# Single mutations of a nanobody against a TlpA family protein disulfide reductase

The target is a TlpA family protein disulfide reductase from Crocinitomicaceae; the sequence shown may be one domain of it.

Target sequence: MRAINFTLLNQEGEMVALSDYKGKVVLLDFWASWCGPCRKENPNLVEAYNKYHKSKFKNGKGFEVLSVSLDKNEKAWIKAIEKDQLEWDGHVWDKKGQIARKYGVRSIPHGFLIDGEGNIVAQGNDIRGIGLHIEIEKMLE

Starting nanobody, the first baseline: DVQLQASGGGSVQAGGSLRLSCVASQNNIEQYAVGWYRQVPGSQRERVALIISERIKYAGSVEGRFTISRDNAKNSIYLQMNNLKPEDSAVYYCRAVYDKEYWGQGTQVTVSS

Predicted structure:
């Protein structure tokens, strides 16, 4: 299944598109600062980012996280990024929930693991906790 | 789609002031990042001022002289330009962006020495 392209704003007011990540393995993560389970999963995302960021994959080079926030309050969103140490560049705000709806995301956390060609290879419960690392390891060169 | 209508440009002597206005066609402009850009012939548009949510950013060349503001009740974005210099002469464009970007038609500002 091919991932749906979209464009959202980051915290600097710049447009960021999913297609900007072509050639990289991407975790597309839908979350919010008020979502307890999302916050509990964030350390696992940080661990995966640090471990695989510079890795080589069968269908891509590099691993990135594109975090899509469903927050309604910008300050809460930005504070949570800082507090949870989400130190990647890909942070965008789905203020109206439109992109979450296009992806069929009815509850969060919900992630999509996307290969360098833009295909969704795993999602949802399959990539929570240790499952995230398992699915990423399958894609390594 | 959002339609943006910019106005308030004109000619002024160096040291003078102008106030630009930009009216949006949609009632929910507060959800957009909004800003003012300017362009001289032969150059790319440069960002002058930006409101994103509750944060405001200015280009270094205009900080302290220009003030961007927003009136959500009037669906309007403003740029108060004080202590104008000849190098501020340009066509000024308002911009609104969320998942797509929208531009006003531009309004000319000319500052004579």
């Amino acid at each position: 299944m091919r991932a749906i392209n979209f464009t959202l704003l980051n915290q600097e007011g710049e447009m960021v598109a999913l297609s900007d990540y072509k050639g990289k393995v991407v975790l597309l993560d839908f979350w919010a600062s008020w979502c307890g389970p999302c916050r509990k999963e964030n350390p696992n995302l940080v661990e995966a980012y640090n471990k695989y960021h510079k890795s080589k994959f069968k269908n891509g080079k590099g691993f990135e996280v594109l975090s899509v926030s469903l927050d309604k309050n910008e300050k809460a969103w930005i504070k949570a990024i800082e507090k949870d140490q989400l130190e990647w560049d890909g942070h965008v705000w789905d203020k109206k929930g439109q992109i979450a709806r296009k992806y069929g995301v009815r509850s969060i956390p919900h992630g999509f693991l996307i290969d360098g060609e833009g295909n969704i290879v795993a999602q949802g419960n399959d990539i929570r906790g240790i499952g995230l690392h398992i699915e990423i390891e399958k894609m390594l060169e | 789609d959002v339609q943006l209508q910019a106005s308030g440009g004109g000619s002024v002597q160096a040291g003078g002031s102008l106030r630009l206005s930009c009216v949006a066609s949609q009632n929910n402009i507060e959800q957009y990042a909004v800003g003012w850009y300017r362009q001289v012939p032969g150059s790319q548009r440069e960002r002058v001022a930006l409101i994103i949510s509750e944060r405001i950013k200015y280009a270094g060349s205009v900080e302290g002289r220009f003030t961007i503001s927003r009136d959500n009740a009037k669906n309007s974005i403003y740029l108060q330009m004080n202590n104008l210099k000849p190098e501020d002469s340009a066509v000024y464009y308002c911009r609104a962006v969320y998942d797509k970007e929208y531009w006003g038609q531009g309004t000319q500002v000319t500052v004579s020495s």

Every structure and every verdict on binding below comes from computation; nothing was measured. Residues are numbered sequentially along each chain.

## Lys57 to Ala

How does the Lys57 to Ala variant compare with the baseline, the starting nanobody, in its affinity for the target?

It is predicted to fall short. Lys57 sits in CDR2, and the mutation swaps a long, positively charged side chain for a small nonpolar one. Neither version is placed on the target with any confidence, so no contact can account for the drop. The baseline stays as it is.

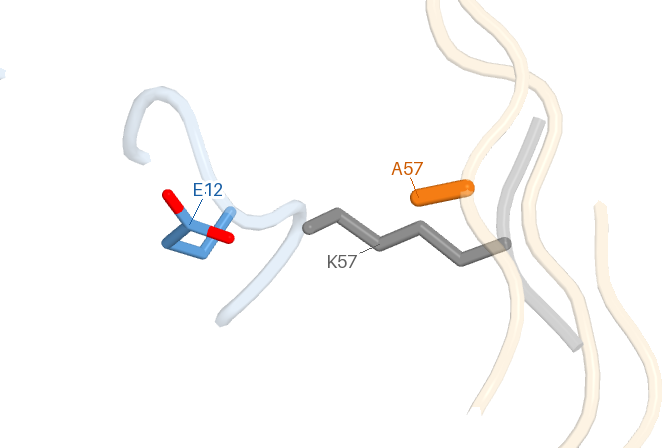
Close-up of Lys57 to Ala, with the old side chain in gray, the new one in orange and the target's Glu12 in blue. Dashes in these pictures mark polar contacts in a single prediction; a bond that most other predictions lack is treated as absent in the text.

## Ile52 to Pro

Does changing Ile52 to Pro leave the binder's affinity intact?

No, the affinity is predicted to drop. This CDR2 position trades a branched, nonpolar side chain for a rigid ring. The models give no dependable placement before or after, so the cause stays open. Ile52 is kept.

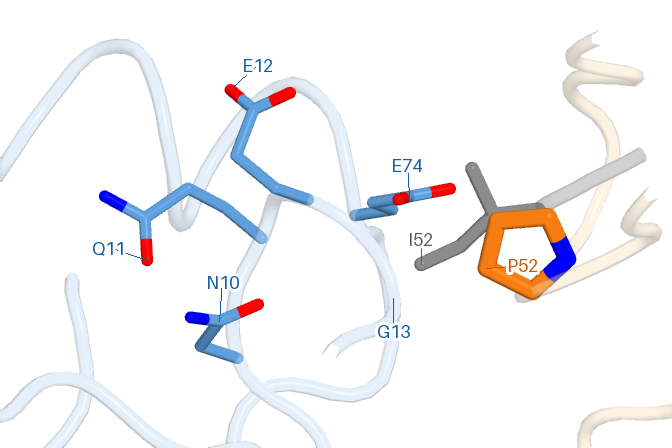
Close-up of Ile52 to Pro, with the target's Asn10, Gln11, Glu12, Gly13 and Glu74.

## Arg55 to Leu

Is Arg55 to Leu likely to make the nanobody stickier toward the target?

No, it is predicted to be less sticky. The mutation removes a positive charge from CDR2 and leaves a nonpolar side chain. Since neither complex is modelled reliably, it is unclear which target residue, if any, misses that charge. The starting nanobody remains the baseline.

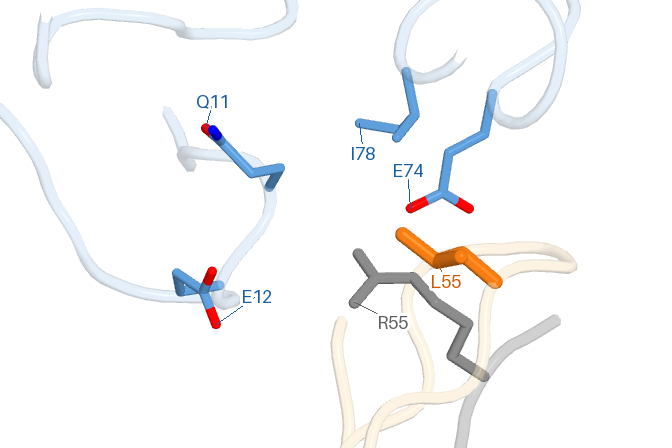
Close-up of Arg55 to Leu, with the target's Gln11, Glu12, Glu74 and Ile78.

## Val97 to Asp

How does the Val97 to Asp variant measure up to the baseline in affinity?

It is expected to bind less well. Val97 lies in CDR3, and here a nonpolar side chain becomes a negatively charged one. With no trustworthy pose for either version, the contacts offer no explanation. Val97 stays.

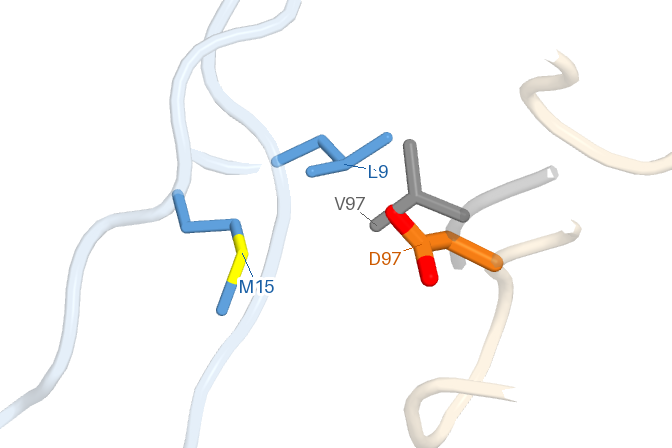
Close-up of Val97 to Asp, with the target's Leu9 and Met15.

## Ser53 to Lys

Does Ser53 to Lys preserve the predicted affinity?

No, the computed affinity goes down. A small polar CDR2 residue becomes a long, positively charged one. Again the modelled position on the target is too uncertain to tell what either side chain meets. The baseline is unchanged.

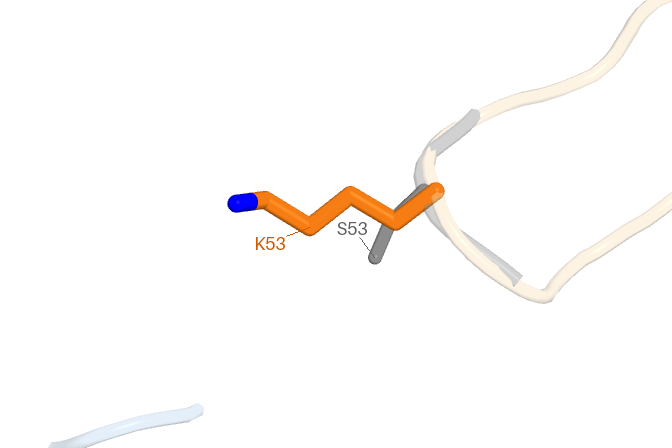
Close-up of Ser53 to Lys, with the old binder laid onto the new pose and no target residue close enough to be drawn.

## Ala33 to Ser

Would Ala33 to Ser be likely to make the binder stickier?

No, the prediction is for weaker binding. This is a gentle change in CDR1, adding one hydroxyl group to a small side chain. No reliable contacts exist on either side of the comparison, so the reason is unknown. Ala33 is retained.

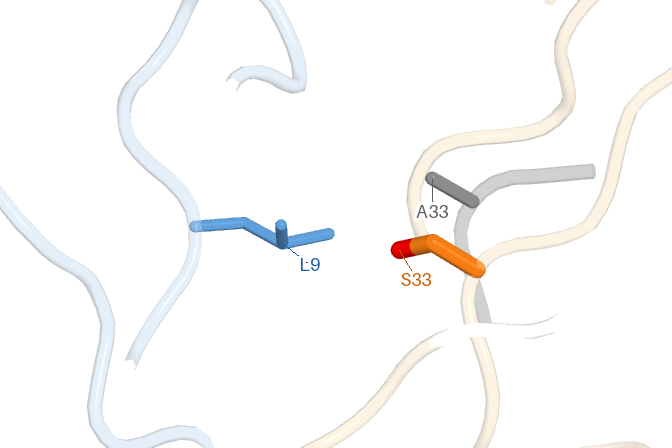
Close-up of Ala33 to Ser, with the target's Leu9.

## Ile52 to Met

How does the variant with Ile52 to Met compare with the baseline, still the starting nanobody?

It is predicted to outperform it. The binder now has a confident placement, in which Met52 rests against Gln11 and Gly13 of the target. A plausible reason is that methionine's long, flexible, nonpolar side chain fits this surface better than the shorter, branched isoleucine. The mutation is carried forward, and the new baseline contains Met52.

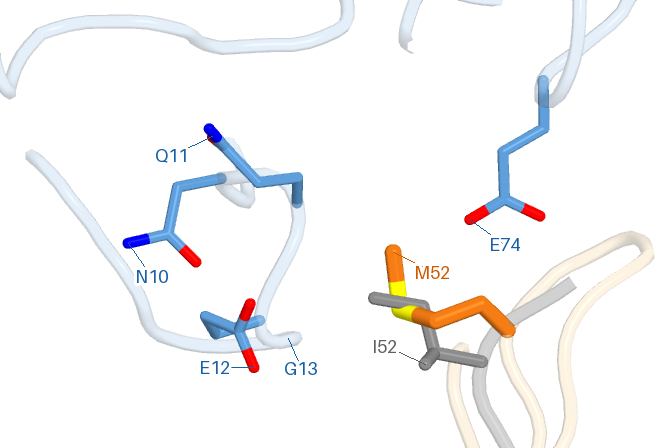
Close-up of Ile52 to Met, with the target's Asn10, Gln11, Glu12, Gly13 and Glu74.

## Arg55 to Ser

With Met52 in place, does Arg55 to Ser leave the affinity intact?

No, the affinity is actually predicted to increase. In the baseline, Arg55 forms a salt bridge with the target's Glu74 and lies against it, its backbone hydrogen-bonds to the same residue, and its side chain hydrogen-bonds to the backbone of Gln11. Ser55 gives up the salt bridge and the Gln11 bond, but keeps the backbone bond to Glu74 and adds one from its side chain. Elsewhere, the binder's Lys57 now contacts Glu12. Serine's small polar group seems enough to serve Glu74, though the contacts alone do not show why it does better than arginine. The baseline now carries Met52 and Ser55.

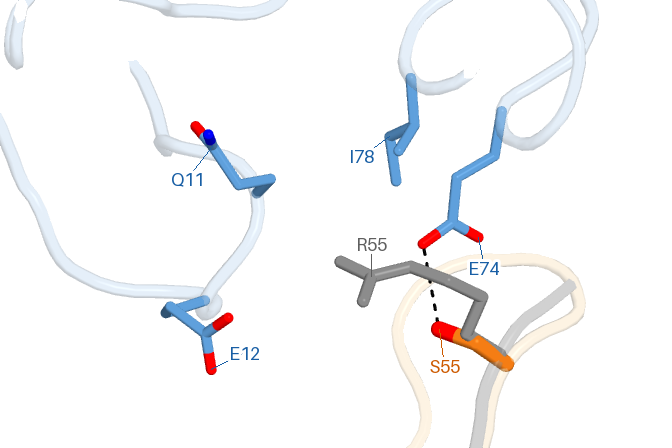
Close-up of Arg55 to Ser, with the target's Gln11, Glu12, Glu74 and Ile78.

## Met52 to His

Is Met52 to His likely to make the binder stickier?

No, it is predicted to be far less sticky. Met52 touches Gln11 and Gly13 of the target; with His52, the confident placement disappears altogether. Histidine is more polar and less flexible than methionine, which may suit this surface poorly. Met52 stays in the baseline.

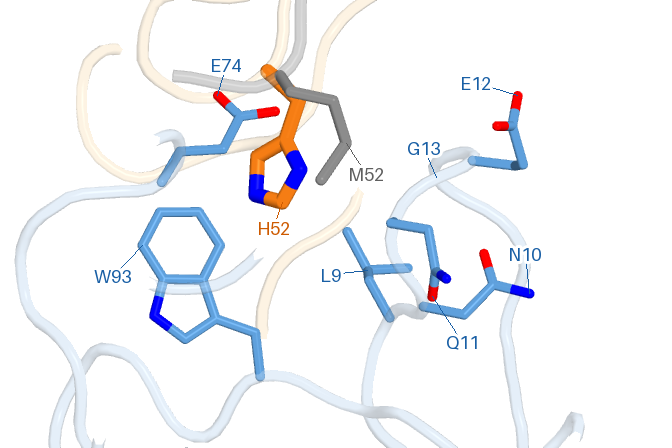
Close-up of Met52 to His, with the variant laid onto the earlier design's pose and target residues including Gln11, Gly13, Glu74 and Trp93.

## Tyr98 to Gly

How does the Tyr98 to Gly variant compare with the baseline?

It is predicted to fall short. Tyr98, in CDR3, lies against the target's Lys96, whereas Gly98 makes only slight contact with Leu9. The binder's Gln31 also leaves Lys96 and Met52 leaves Gly13, while Ser53 gains a hydrogen bond to Lys95. The likely reason is simple: glycine has no side chain with which to cover Lys96. The baseline keeps Tyr98.

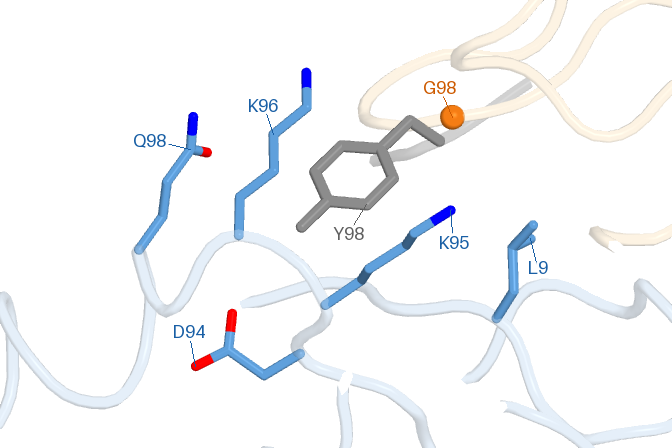
Close-up of Tyr98 to Gly, with the target's Leu9, Asp94, Lys95, Lys96 and Gln98.

## Glu101 to Arg

Does the affinity survive a change of Glu101 to Arg?

No, a large drop is predicted. Glu101, in CDR3, sits against the target's Met15. Arg101 keeps that contact and adds a salt bridge with the target's Glu14, and the binder's Arg95 gains one too. The only listed loss is Lys57's contact with Glu12. On contacts alone this looks like an improvement, so they do not explain the result. Glu101 stays.

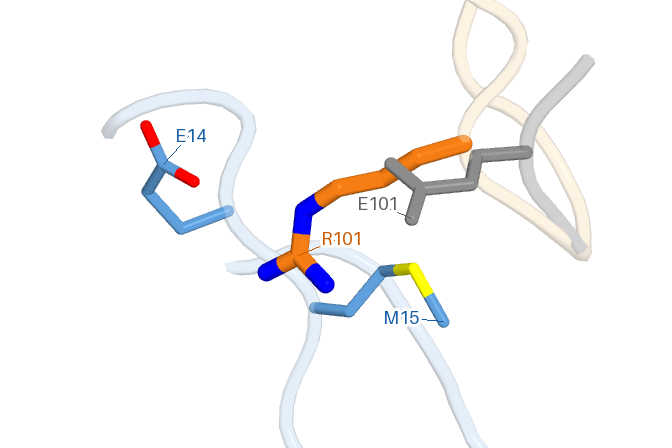
Close-up of Glu101 to Arg, with the target's Glu14 and Met15.

## Val97 to Ala

Is Val97 to Ala likely to make the binder stickier than the baseline with Met52 and Ser55?

Yes, it is predicted to be stickier. Val97 touches the target's Leu9 and Met15; the smaller Ala97 keeps only Leu9, and Met52 loses its contact with Gly13. Fewer contacts accompany a better prediction, so the gain is not explained by what is seen at the interface. What can be said is that alanine stays nonpolar beside nonpolar Leu9. The mutation is carried forward, giving a baseline with Met52, Ser55 and Ala97.

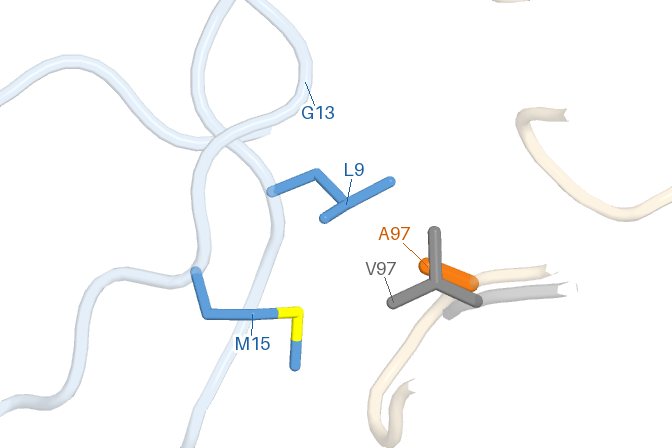
Close-up of Val97 to Ala, with the target's Leu9, Gly13 and Met15.

## Glu54 to Pro

How does the Glu54 to Pro variant compare with this newest baseline?

It is predicted to fall far short. The backbone of Glu54, in CDR2, hydrogen-bonds to the target's Glu74; Pro54 only grazes that residue. The neighbors suffer as well: Met52 loses its contact with Glu74, and Ser53 loses both its backbone hydrogen bond to Glu74 and its contact with Trp93. Proline's ring limits backbone hydrogen bonding and flexibility, which probably disturbs this stretch. Glu54 is kept.

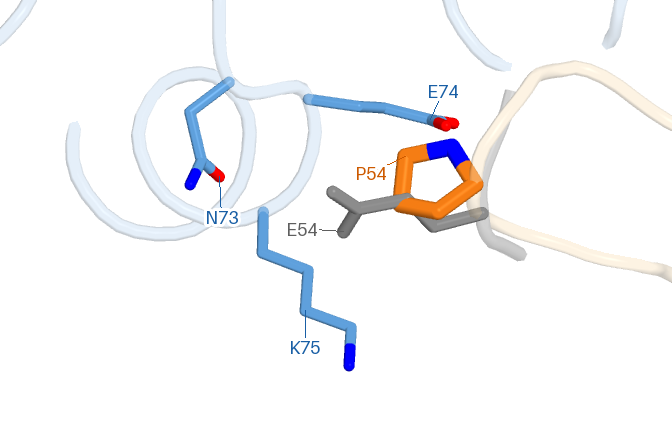
Close-up of Glu54 to Pro, with the target's Asn73, Glu74 and Lys75.

## Tyr98 to Asp

Does Tyr98 to Asp leave the affinity intact?

Yes, the predicted affinity is about the same. Tyr98 lies against Lys95 and Lys96 of the target, and its side chain hydrogen-bonds to the backbone of Lys96. Asp98 replaces all this with a salt bridge to Lys96, while the binder's Gln31 loses its hydrogen bond there. The attraction of opposite charges may roughly make up for the lost aromatic surface. With no clear gain, the baseline keeps Tyr98.

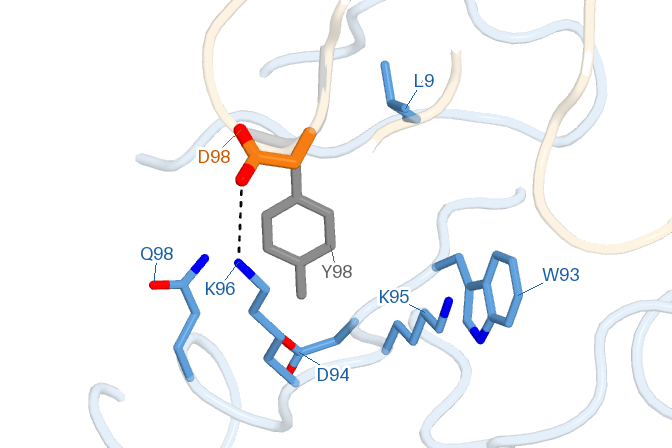
Close-up of Tyr98 to Asp, with target residues including Asp94, Lys95 and Lys96.

## Met52 to Trp

Is Met52 to Trp likely to make the binder stickier?

No, it is predicted to be far less sticky. Met52 now lies against the target's Glu74 and Trp93. Trp52 reaches Leu9, Gly13 and Trp93 and hydrogen-bonds to the backbone of Asn10. In exchange, the backbones of Ser53 and Ser55 lose their bonds to Glu74, though Ser53 gains another hydrogen bond to it, and Arg47 loses its salt bridge with Glu12. The bulky ring system may win its own contacts at its neighbors' expense. Met52 stays.

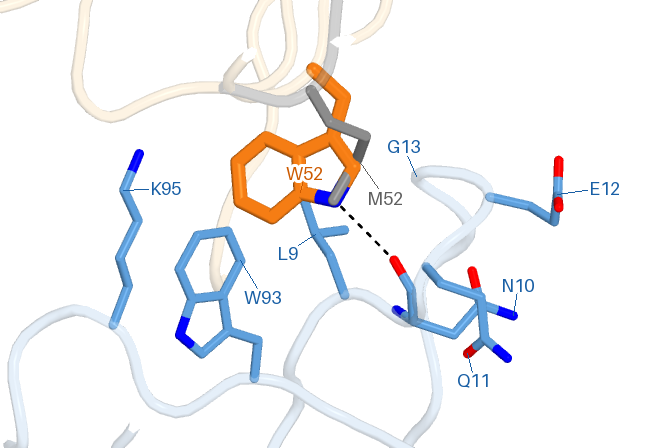
Close-up of Met52 to Trp, with target residues including Leu9, Asn10, Gly13 and Trp93.

## Glu101 to Val

How does the Glu101 to Val variant compare with the baseline?

It is predicted to be far weaker. Both Glu101 and Val101 lie against the target's Met15, and Met52 even gains a contact with Gly13. Nothing at the interface accounts for so large a drop. Valine and arginine both remove the negative charge at this position, so that charge may matter in a way the contacts do not reveal. Glu101 stays.

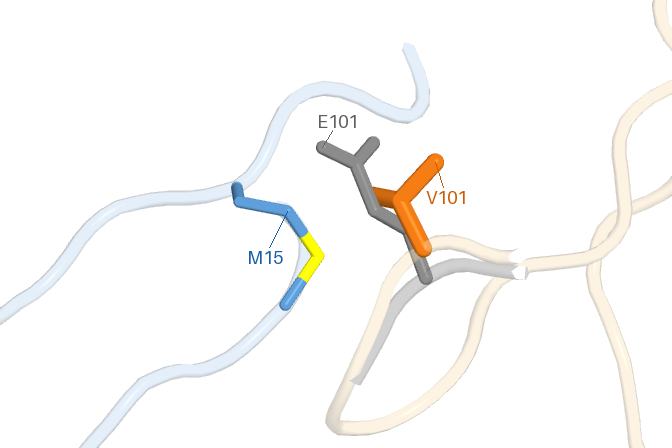
Close-up of Glu101 to Val, with the target's Met15.

## Leu50 to Asp

Does Leu50 to Asp keep the affinity intact?

No, the affinity is predicted to drop sharply. Leu50, in CDR2, only lightly touches the target's Glu12 and Gly13, and Asp50 has no lasting contact. Met52 gains Leu9, and Tyr98 gains Leu8 and a hydrogen bond to Asp94, but Arg47 loses its salt bridge with Glu12. A new negative charge near Glu12 is a likely cause, since like charges repel. Leu50 is kept.

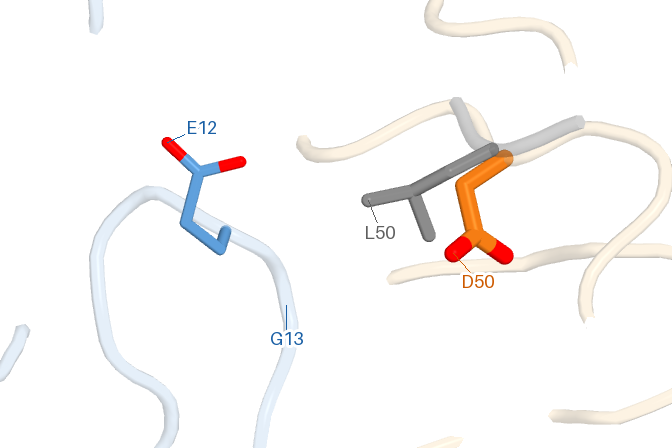
Close-up of Leu50 to Asp, with the target's Glu12 and Gly13.

## The best design

The last baseline is the overall best: the starting nanobody with Ile52 to Met, Arg55 to Ser and Val97 to Ala. It is predicted to bind far better than the start, with a confidently modelled interface.

Final sequence: DVQLQASGGGSVQAGGSLRLSCVASQNNIEQYAVGWYRQVPGSQRERVALIMSESIKYAGSVEGRFTISRDNAKNSIYLQMNNLKPEDSAVYYCRAAYDKEYWGQGTQVTVSS

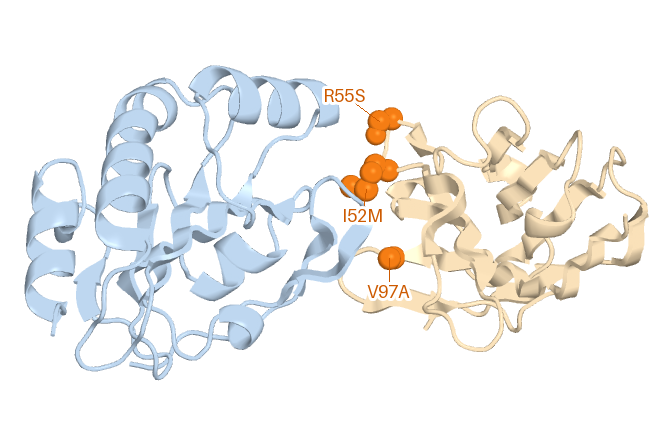
The whole final complex, with the target in pale blue, the binder in pale orange and the side chains that differ from the start as orange spheres.

## What this target wants from a binder

The predictions favor a CDR2 that holds the target's Glu74 through the backbones of Ser53, Glu54 and Ser55. Position 55 does best with a small polar side chain, and proline at 54 is to be avoided. Position 52 favors a flexible, nonpolar methionine; isoleucine, proline, histidine and tryptophan all fare worse.

The target's Glu12 calls for positive charge, which Arg47 and Lys57 supply. Arg47 was never varied, and the loss of Lys57 was tried only in the start, without a reliable pose. Leu50 is best kept free of negative charge.

In CDR3, position 97 favors a small nonpolar side chain beside Leu9, and aspartate is disfavored. Position 98 needs a side chain that can engage Lys96: tyrosine and aspartate serve about equally, glycine does not. Glu101 is best left alone, although its contact with Met15 does not explain why. Ala33 and Ser53 also look best unchanged, on the weaker evidence of variants without a dependable pose.

The broadest lesson is that adding contacts is not enough: arginine at 101 and tryptophan at 52 both gain some and are still predicted to be much worse.